The starting design is a 72-residue minibinder modelled against the autotransporter domain of BrkA from Bordetella pertussis.

Target sequence: LRADAGGPWARTFSERQQISNRHARAYDQTVSGLEIGLDRGWSASGGRWYAGGLLGYTYADRTYPGDGGGKVKGLHVGGYAAYVGDGGYYLDTVLRLGRYDQQYNIAGTDGGRVTADYRTSGAAWSLEGGRRFELPNDWFAEPQAEVMLWRTSGKRYRASNGLRVKVDANTATLGRLGLRFGRRIALAGGNIVQPYARLGWTQEFKSTGDVRTNGIGHAGAGRHGRVELGAGVDAALGKGHNLYASYEYAAGDRINIPWSFHAGYRYSF

Starting design: MEKKKRKITVVLVVDDGSIRVVVTVEADVDEDDDNVDEKLEEMVNVAEFVASMQLNSSFAFAFGSSRRPFRR

The two are predicted to dock like this:
Amino acid sequence: LRADAGGPWARTFSERQQISNRHARAYDQTVSGLEIGLDRGWSASGGRWYAGGLLGYTYADRTYPGDGGGKVKGLHVGGYAAYVGDGGYYLDTVLRLGRYDQQYNIAGTDGGRVTADYRTSGAAWSLEGGRRFELPNDWFAEPQAEVMLWRTSGKRYRASNGLRVKVDANTATLGRLGLRFGRRIALAGGNIVQPYARLGWTQEFKSTGDVRTNGIGHAGAGRHGRVELGAGVDAALGKGHNLYASYEYAAGDRINIPWSFHAGYRYSF
Amino acid sequence: MEKKKRKITVVLVVDDGSIRVVVTVEADVDEDDDNVDEKLEEMVNVAEFVASMQLNSSFAFAFGSSRRPFRR
Repeated sequence: LRADAGGPWARTFSERQQISNRHARAYDQTVSGLEIGLDRGWSASGGRWYAGGLLGYTYADRTYPGDGGGKVKGLHVGGYAAYVGDGGYYLDTVLRLGRYDQQYNIAGTDGGRVTADYRTSGAAWSLEGGRRFELPNDWFAEPQAEVMLWRTSGKRYRASNGLRVKVDANTATLGRLGLRFGRRIALAGGNIVQPYARLGWTQEFKSTGDVRTNGIGHAGAGRHGRVELGAGVDAALGKGHNLYASYEYAAGDRINIPWSFHAGYRYSF
Repeated sequence: MEKKKRKITVVLVVDDGSIRVVVTVEADVDEDDDNVDEKLEEMVNVAEFVASMQLNSSFAFAFGSSRRPFRR
């Protein structure tokens, strides 16, 4: 077996989202999560492949101006594969399946509270790829692209005031482009750090079931997007210890992200 | 003369070009209910809030803005 046989990892994130919609109430939420995972790696066809599994927990806390809020608590499992190839190419794909406990408490029109608890399930698939270009003086540039699909189950439930509520299943799709620009810096003792900046764009797409083939119904349909600016650092500390941390800001017409933090640790064999 | 309950239904469709969310709220009211407008307002209140929550769950931002399990 080769020395780079895979390894365990953990990552955490927290992100503030400001969400607005012309036809529904605006709200803020903070989404936080933790994932742990384990994979195995092998060499093939001019690169390295990895496959593994993960387990995660997500918590979201919503504040609704004036009259209430909600919480989501989710547990998910997933599987993934990654490729890191010659010439600086990479490809990651991840499937996540989860259950999400939804809870809310809002003011009712009768002066009381309207509460509910219900559980949905969801599935998410993501695919990201890119290429690292090595530049003079240990700089690098890495264009990136990603797609993600998400589907949430529907649910029927009864709120505390007796109303019968049905939420249909729905899907969401997004694409993301980005460019990382940074520098590889070798430190004393053999540590390597790679500070970088990132510029990107996230584009939300309409559900696939509404596409028309005659070319009239979907040209110029409203599509939401956001510009992304970020900075981060990757660190390889020797003996298979790898760390990263990043910050991102995004601004757009539906979702603004005043701050987003990610950090992770990986031990590679 | 017998009072009979009627079913009132509110269907809220939120389609902002990216995501479509449908929420249906039902309630039973007496046919001569003097507070039908207030009940309808409450149904709309609940529907709007639930649609907002569903948009969040549908977006799957629960994984953050980076979805890669590890970095090289």

The binder's second strand pairs with the target backbone at Arg164, Lys166 and Asp168. Its helix runs past target Leu163, Tyr104 and Trp150, and its arginine-rich tail reaches target Trp9, Asp92 and Arg266. All structures and binding effects described here are computed, not measured.

## Variant 1: position 61

Phenylalanine 61 to tyrosine versus the starting design is a predicted tie. This helix residue only grazes target Leu174 and Arg226, and the tyrosine finds no lasting partner. The starting sequence remains the working design.

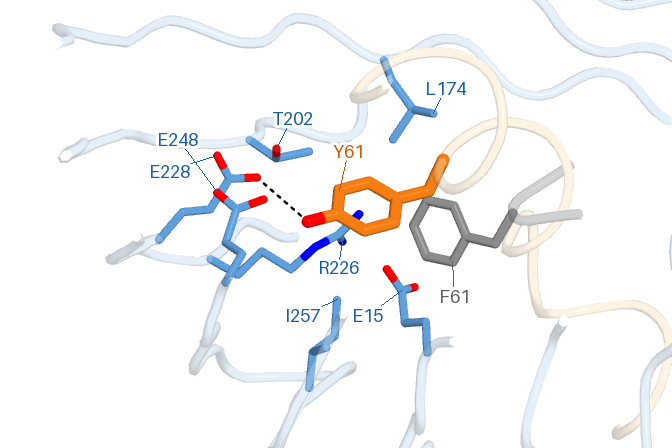
Phenylalanine 61 to tyrosine near target Leu174 and Arg226, with the old side chain gray, the new one orange and target residues blue. The close-ups each come from a single predicted structure, whose polar contacts are dashed; only those that persist from model to model count as bonds in the text.

## Variant 2: positions 58, 63, 65 and 70

The predicted outcome of serine 58 to threonine, phenylalanine 63 to tyrosine, serine 65 to glycine and phenylalanine 70 to leucine is no real change in binding. Binder Tyr63 stays against target His76, Arg96 and Ala124, trading contact with Met148 and Trp150 for a hydrogen bond to Tyr100. Binder positions 58 and 65 lose their hydrogen bonds, while Leu70 still rests on target Ala82 and Arg266. Gains and losses may cancel, and nothing is kept.

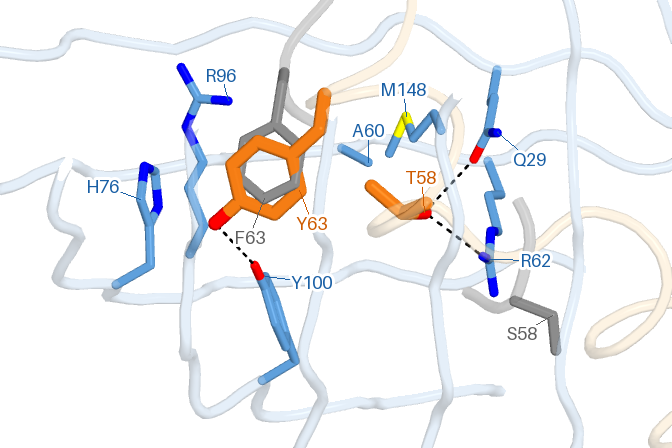
Phenylalanine 63 to tyrosine and serine 58 to threonine, with target Gln29, His76, Arg96 and Tyr100.

## Variant 3: positions 43, 55, 63 and 70

With methionine 43 to glutamine, leucine 55 to proline, phenylalanine 63 to arginine and phenylalanine 70 to tyrosine, predicted binding is likely worse than the working design's. Binder Arg63 gives up the ring's packing for a salt bridge to target Glu15, but sits near the like charges of Arg176 and Arg226. Proline may also strain the binder's helix. Either could contribute, and the set is dropped.

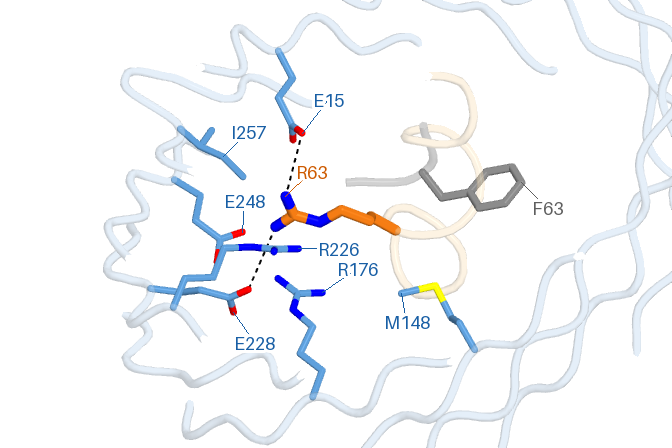
Phenylalanine 63 to arginine near target Glu15, Arg176 and Arg226, with the old binder overlaid on the new pose.

## Variant 4: position 56

If asparagine 56 becomes histidine, the variant is predicted to match the working design. Binder Asn56 hydrogen-bonds to target Tyr27 and Gln29, whereas histidine lies against target Ile19 and Ile255. Hydrophobic contact appears to compensate for the lost polar bonds. Asparagine stays.

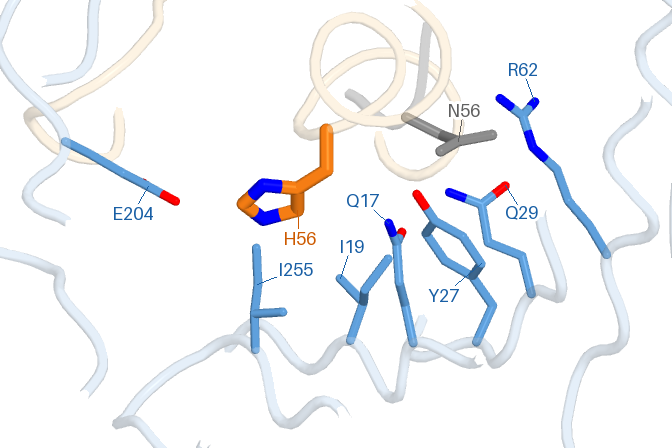
Asparagine 56 to histidine, with target Ile19, Tyr27, Gln29 and Ile255.

## Variant 5: positions 22, 42, 63 and 71

Set valine 22 to methionine, glutamate 42 to phenylalanine, phenylalanine 63 to histidine and arginine 71 to lysine against the working design, and the predicted advantage goes to the working design. Binder Met22 preserves the strand pairing. Binder Phe42 gains hydrophobic contact with target Ile106, Val114 and Leu163 but cannot keep glutamate's hydrogen bonds to Thr109 and Asn161. Binder His63 turns toward target Glu15, and Lys71 loses the salt bridge to target Asp234. The cost cannot be assigned to one mutation, and all are discarded.

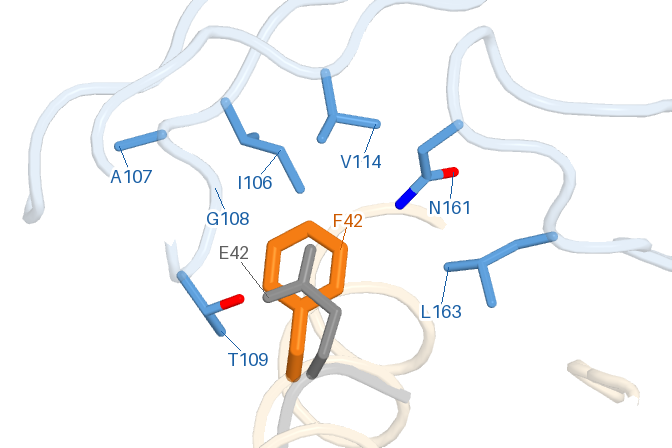
Glutamate 42 to phenylalanine among target Ile106, Thr109, Val114, Asn161 and Leu163.

## Variant 6: positions 62, 65, 70 and 72

Alanine 62 to glutamate, serine 65 to threonine, phenylalanine 70 to methionine and arginine 72 to tryptophan leave predicted binding essentially unchanged. Binder Glu62 forms a salt bridge with target Arg226, Thr65 moves to target Arg96, and Trp72 spreads across target Leu243, Tyr244 and Arg266. Binder Met70, however, retains only target Arg266 among the old ring's partners. Added contacts need not improve a design, and these are not kept.

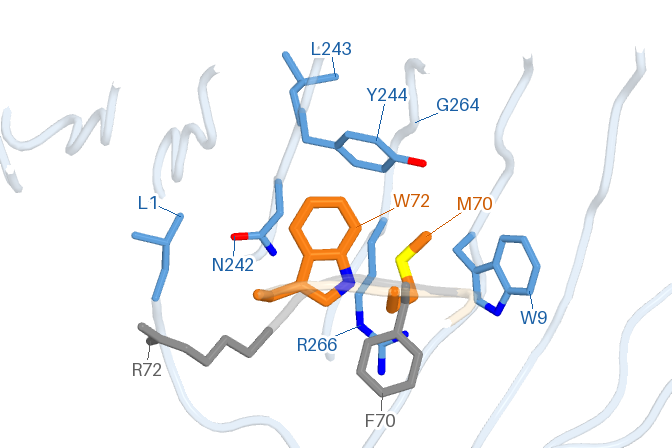
Arginine 72 to tryptophan and phenylalanine 70 to methionine, with target Trp9, Tyr244 and Arg266.

## Variant 7: positions 21, 63, 68 and 71

For valine 21 to alanine, phenylalanine 63 to glutamine, arginine 68 to leucine and arginine 71 to glutamate, predicted binding is likely equal to the working design's. Binder Gln63 hardly reaches the target, and salt bridges to target Asp92 and Asp234 disappear. Binder Leu68 settles against target Trp9, Tyr80 and Val94, which may compensate. The tie suggests that a ring at binder position 63 is not indispensable. The working design stands.

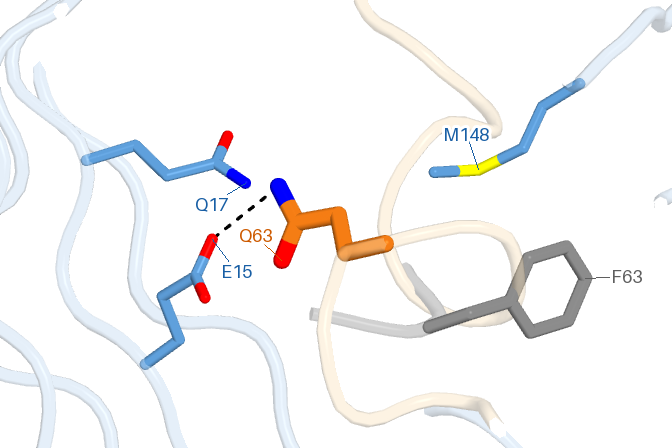
Phenylalanine 63 to glutamine near target Glu15 and Gln17, with the old binder overlaid on the new pose.

## Variant 8: position 72

Should arginine 72 become histidine, the two designs are expected to bind about equally. The binder's last residue exchanges a like-charge encounter with target Arg180 for contact with Tyr50. That looks favorable, but a chain end may be too mobile to matter much. Arginine stays.

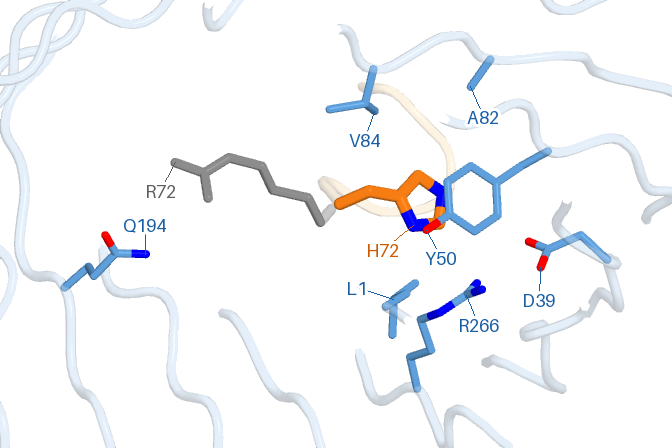
Arginine 72 to histidine beside target Tyr50.

## Variant 9: positions 50, 54, 55 and 68

Valine 50 to leucine, glutamine 54 to leucine, leucine 55 to isoleucine and arginine 68 to tyrosine versus the working design: the prediction favors the working design. Binder Leu50 loses touch with target Val165, and Leu54 cannot hydrogen-bond to target Asn170 as glutamine does. Binder Tyr68 abandons the salt bridge to target Asp92 and rests on Trp9. These losses plausibly outweigh a new backbone hydrogen bond from binder Ile55 to target Arg254, and the set is dropped.

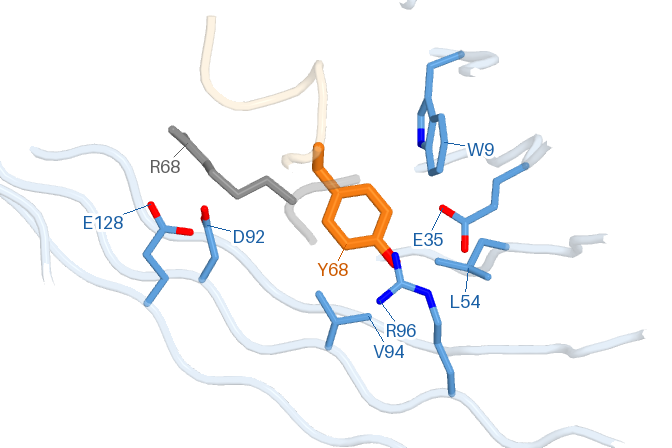
Arginine 68 to tyrosine, with target Trp9, Asp92 and Glu128.

## Variant 10: positions 16, 52, 57 and 59

The predicted result of aspartate 16 to leucine, serine 52 to asparagine, serine 57 to phenylalanine and phenylalanine 59 to tyrosine is a gain in binding. The pose shifts. Binder Phe57 nestles among target Val72, Tyr100, Gln102, Thr120 and Thr152, where serine offered only a backbone hydrogen bond to Trp150. Binder Tyr59 leaves target Leu174 for Ile19 and Ile255 and hydrogen-bonds to Glu204. Binder Leu16 replaces polar bonds to target Asn21 and Arg254 with packing, while Asn52 hydrogen-bonds to target Asn21.

Burying two aromatic rings is a plausible source of the gain, although no mutation is tested alone. All four enter the working design.

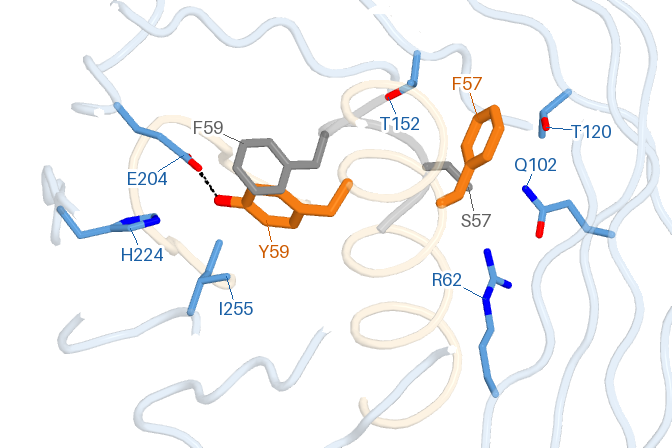
Phenylalanine 59 to tyrosine and serine 57 to phenylalanine, with target Gln102, Thr120, Thr152, Glu204 and Ile255.

## Variant 11: position 68

With arginine 68 to serine, predicted binding is likely better than the working design's. The binder loses salt bridges to target Asp92 and Glu128, but serine hydrogen-bonds to Asp92, and binder Phe70 gains contact with target Tyr50 and Ala82. A small polar residue may let the tail settle more comfortably while still satisfying the aspartate. This lone mutation earns the credit and is carried forward.

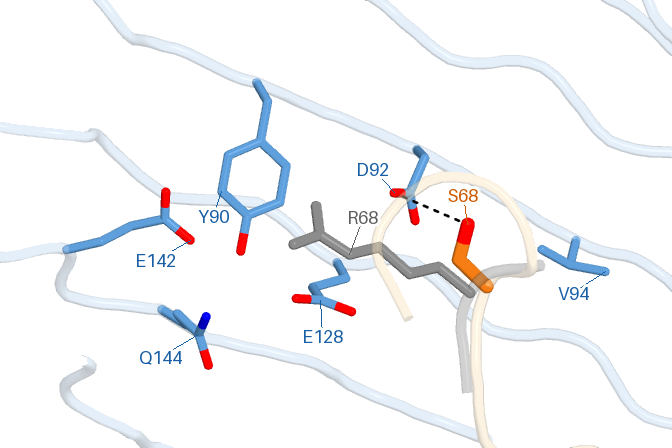
Arginine 68 to serine, with target Tyr90, Asp92 and Glu128.

## Variant 12: positions 16, 43, 70 and 72

If leucine 16 to glycine, methionine 43 to leucine, phenylalanine 70 to glycine and arginine 72 to tyrosine go ahead, the working design is predicted to be the better binder. The glycines remove packing against target Asn21 and against the patch of Tyr50, Ala82, Val84 and Arg266, and probably loosen both loops. Binder Leu43 keeps target Leu163, and Tyr72 adds hydrogen bonds to target Arg180 and Arg266, apparently too little in return. None is kept.

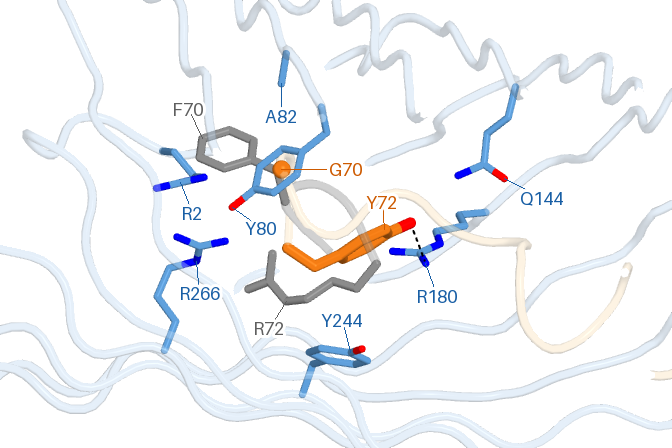
Arginine 72 to tyrosine and phenylalanine 70 to glycine near target Ala82, Arg180, Tyr244 and Arg266, with the old binder overlaid on the new pose.

## Variant 13: positions 54, 59, 60 and 64

Comparing glutamine 54 to arginine, tyrosine 59 to phenylalanine, alanine 60 to leucine and glycine 64 to serine with the working design gives a large predicted advantage to the working design. Binder Arg54 finds new hydrogen bonds but loses target Val167 and Asn170. Binder Phe59 lacks the hydroxyl for target Glu204 and also loses target Gln17 and Ile19. Binder Leu60 and Ser64 add bulk near target Val31 and Phe13. The contacts do not fully explain so large a drop, and the set is rejected.

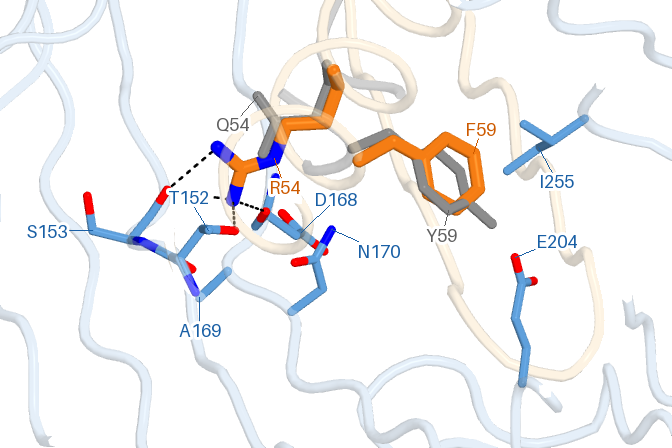
Glutamine 54 to arginine and tyrosine 59 to phenylalanine, with target Thr152, Asn170, Glu204 and Ile255.

## Variant 14: positions 27, 67, 70 and 71

The expected outcome of alanine 27 to serine, arginine 67 to histidine, phenylalanine 70 to tryptophan and arginine 71 to asparagine is no real change in binding. Binder Trp70 covers the same patch as phenylalanine, and Ser27 remains peripheral. Binder His67 and Asn71 surrender salt bridges to target Glu248 and Glu142 but escape the like charges of Arg176 and Arg180, which may balance out. The working design is retained.

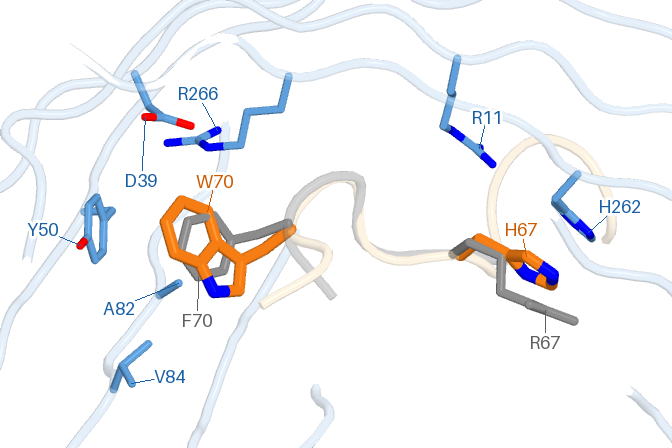
Phenylalanine 70 to tryptophan and arginine 67 to histidine, with target Tyr50, Ala82, His262 and Arg266.

## The final design

Variant 11 is the best overall, carrying Leu16, Asn52, Phe57, Tyr59 and Ser68. It is predicted to bind far better than the starting design, with a confidently modelled interface.

Final sequence: MEKKKRKITVVLVVDLGSIRVVVTVEADVDEDDDNVDEKLEEMVNVAEFVANMQLNFSYAFAFGSSRSPFRR

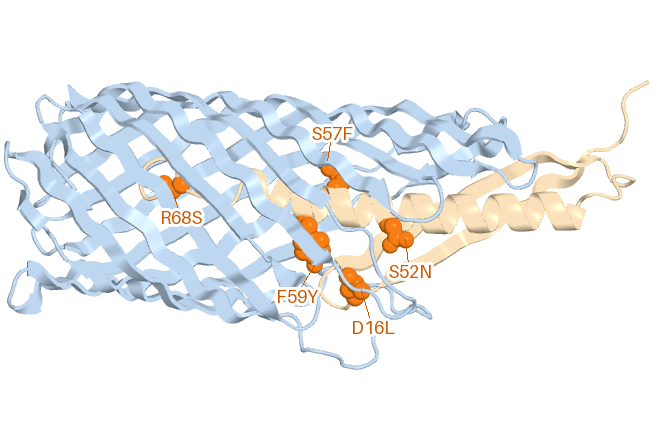
The whole final complex, with the target pale blue, the binder pale orange and side chains that differ from the start as orange spheres.

## What the target wants

The predictions favor a binder that retains the strand pairing at positions 22, 24 and 26, with hydrophobic helix residues at 43, 46, 49, 50 and 53 covering target Leu163, Val165, Tyr104 and Ile106. Further along the binder, they favor a ring at 57 near target Tyr100, a tyrosine at 59 to reach target Glu204, and glutamine at 54 for target Val167 and Asn170, though that evidence comes from combined mutations.

In the binder's tail, the clearest predicted preference is a small polar serine at 68 beside target Asp92. Position 70 appears to suit a sizeable hydrophobic side chain, while 72 is tolerant. Changes to treat cautiously, each seen only within sets predicted to bind worse, include glycine at 16 or 70, proline at 55, leucine or arginine at 54, arginine or histidine at 63, and extra bulk at 60 and 64.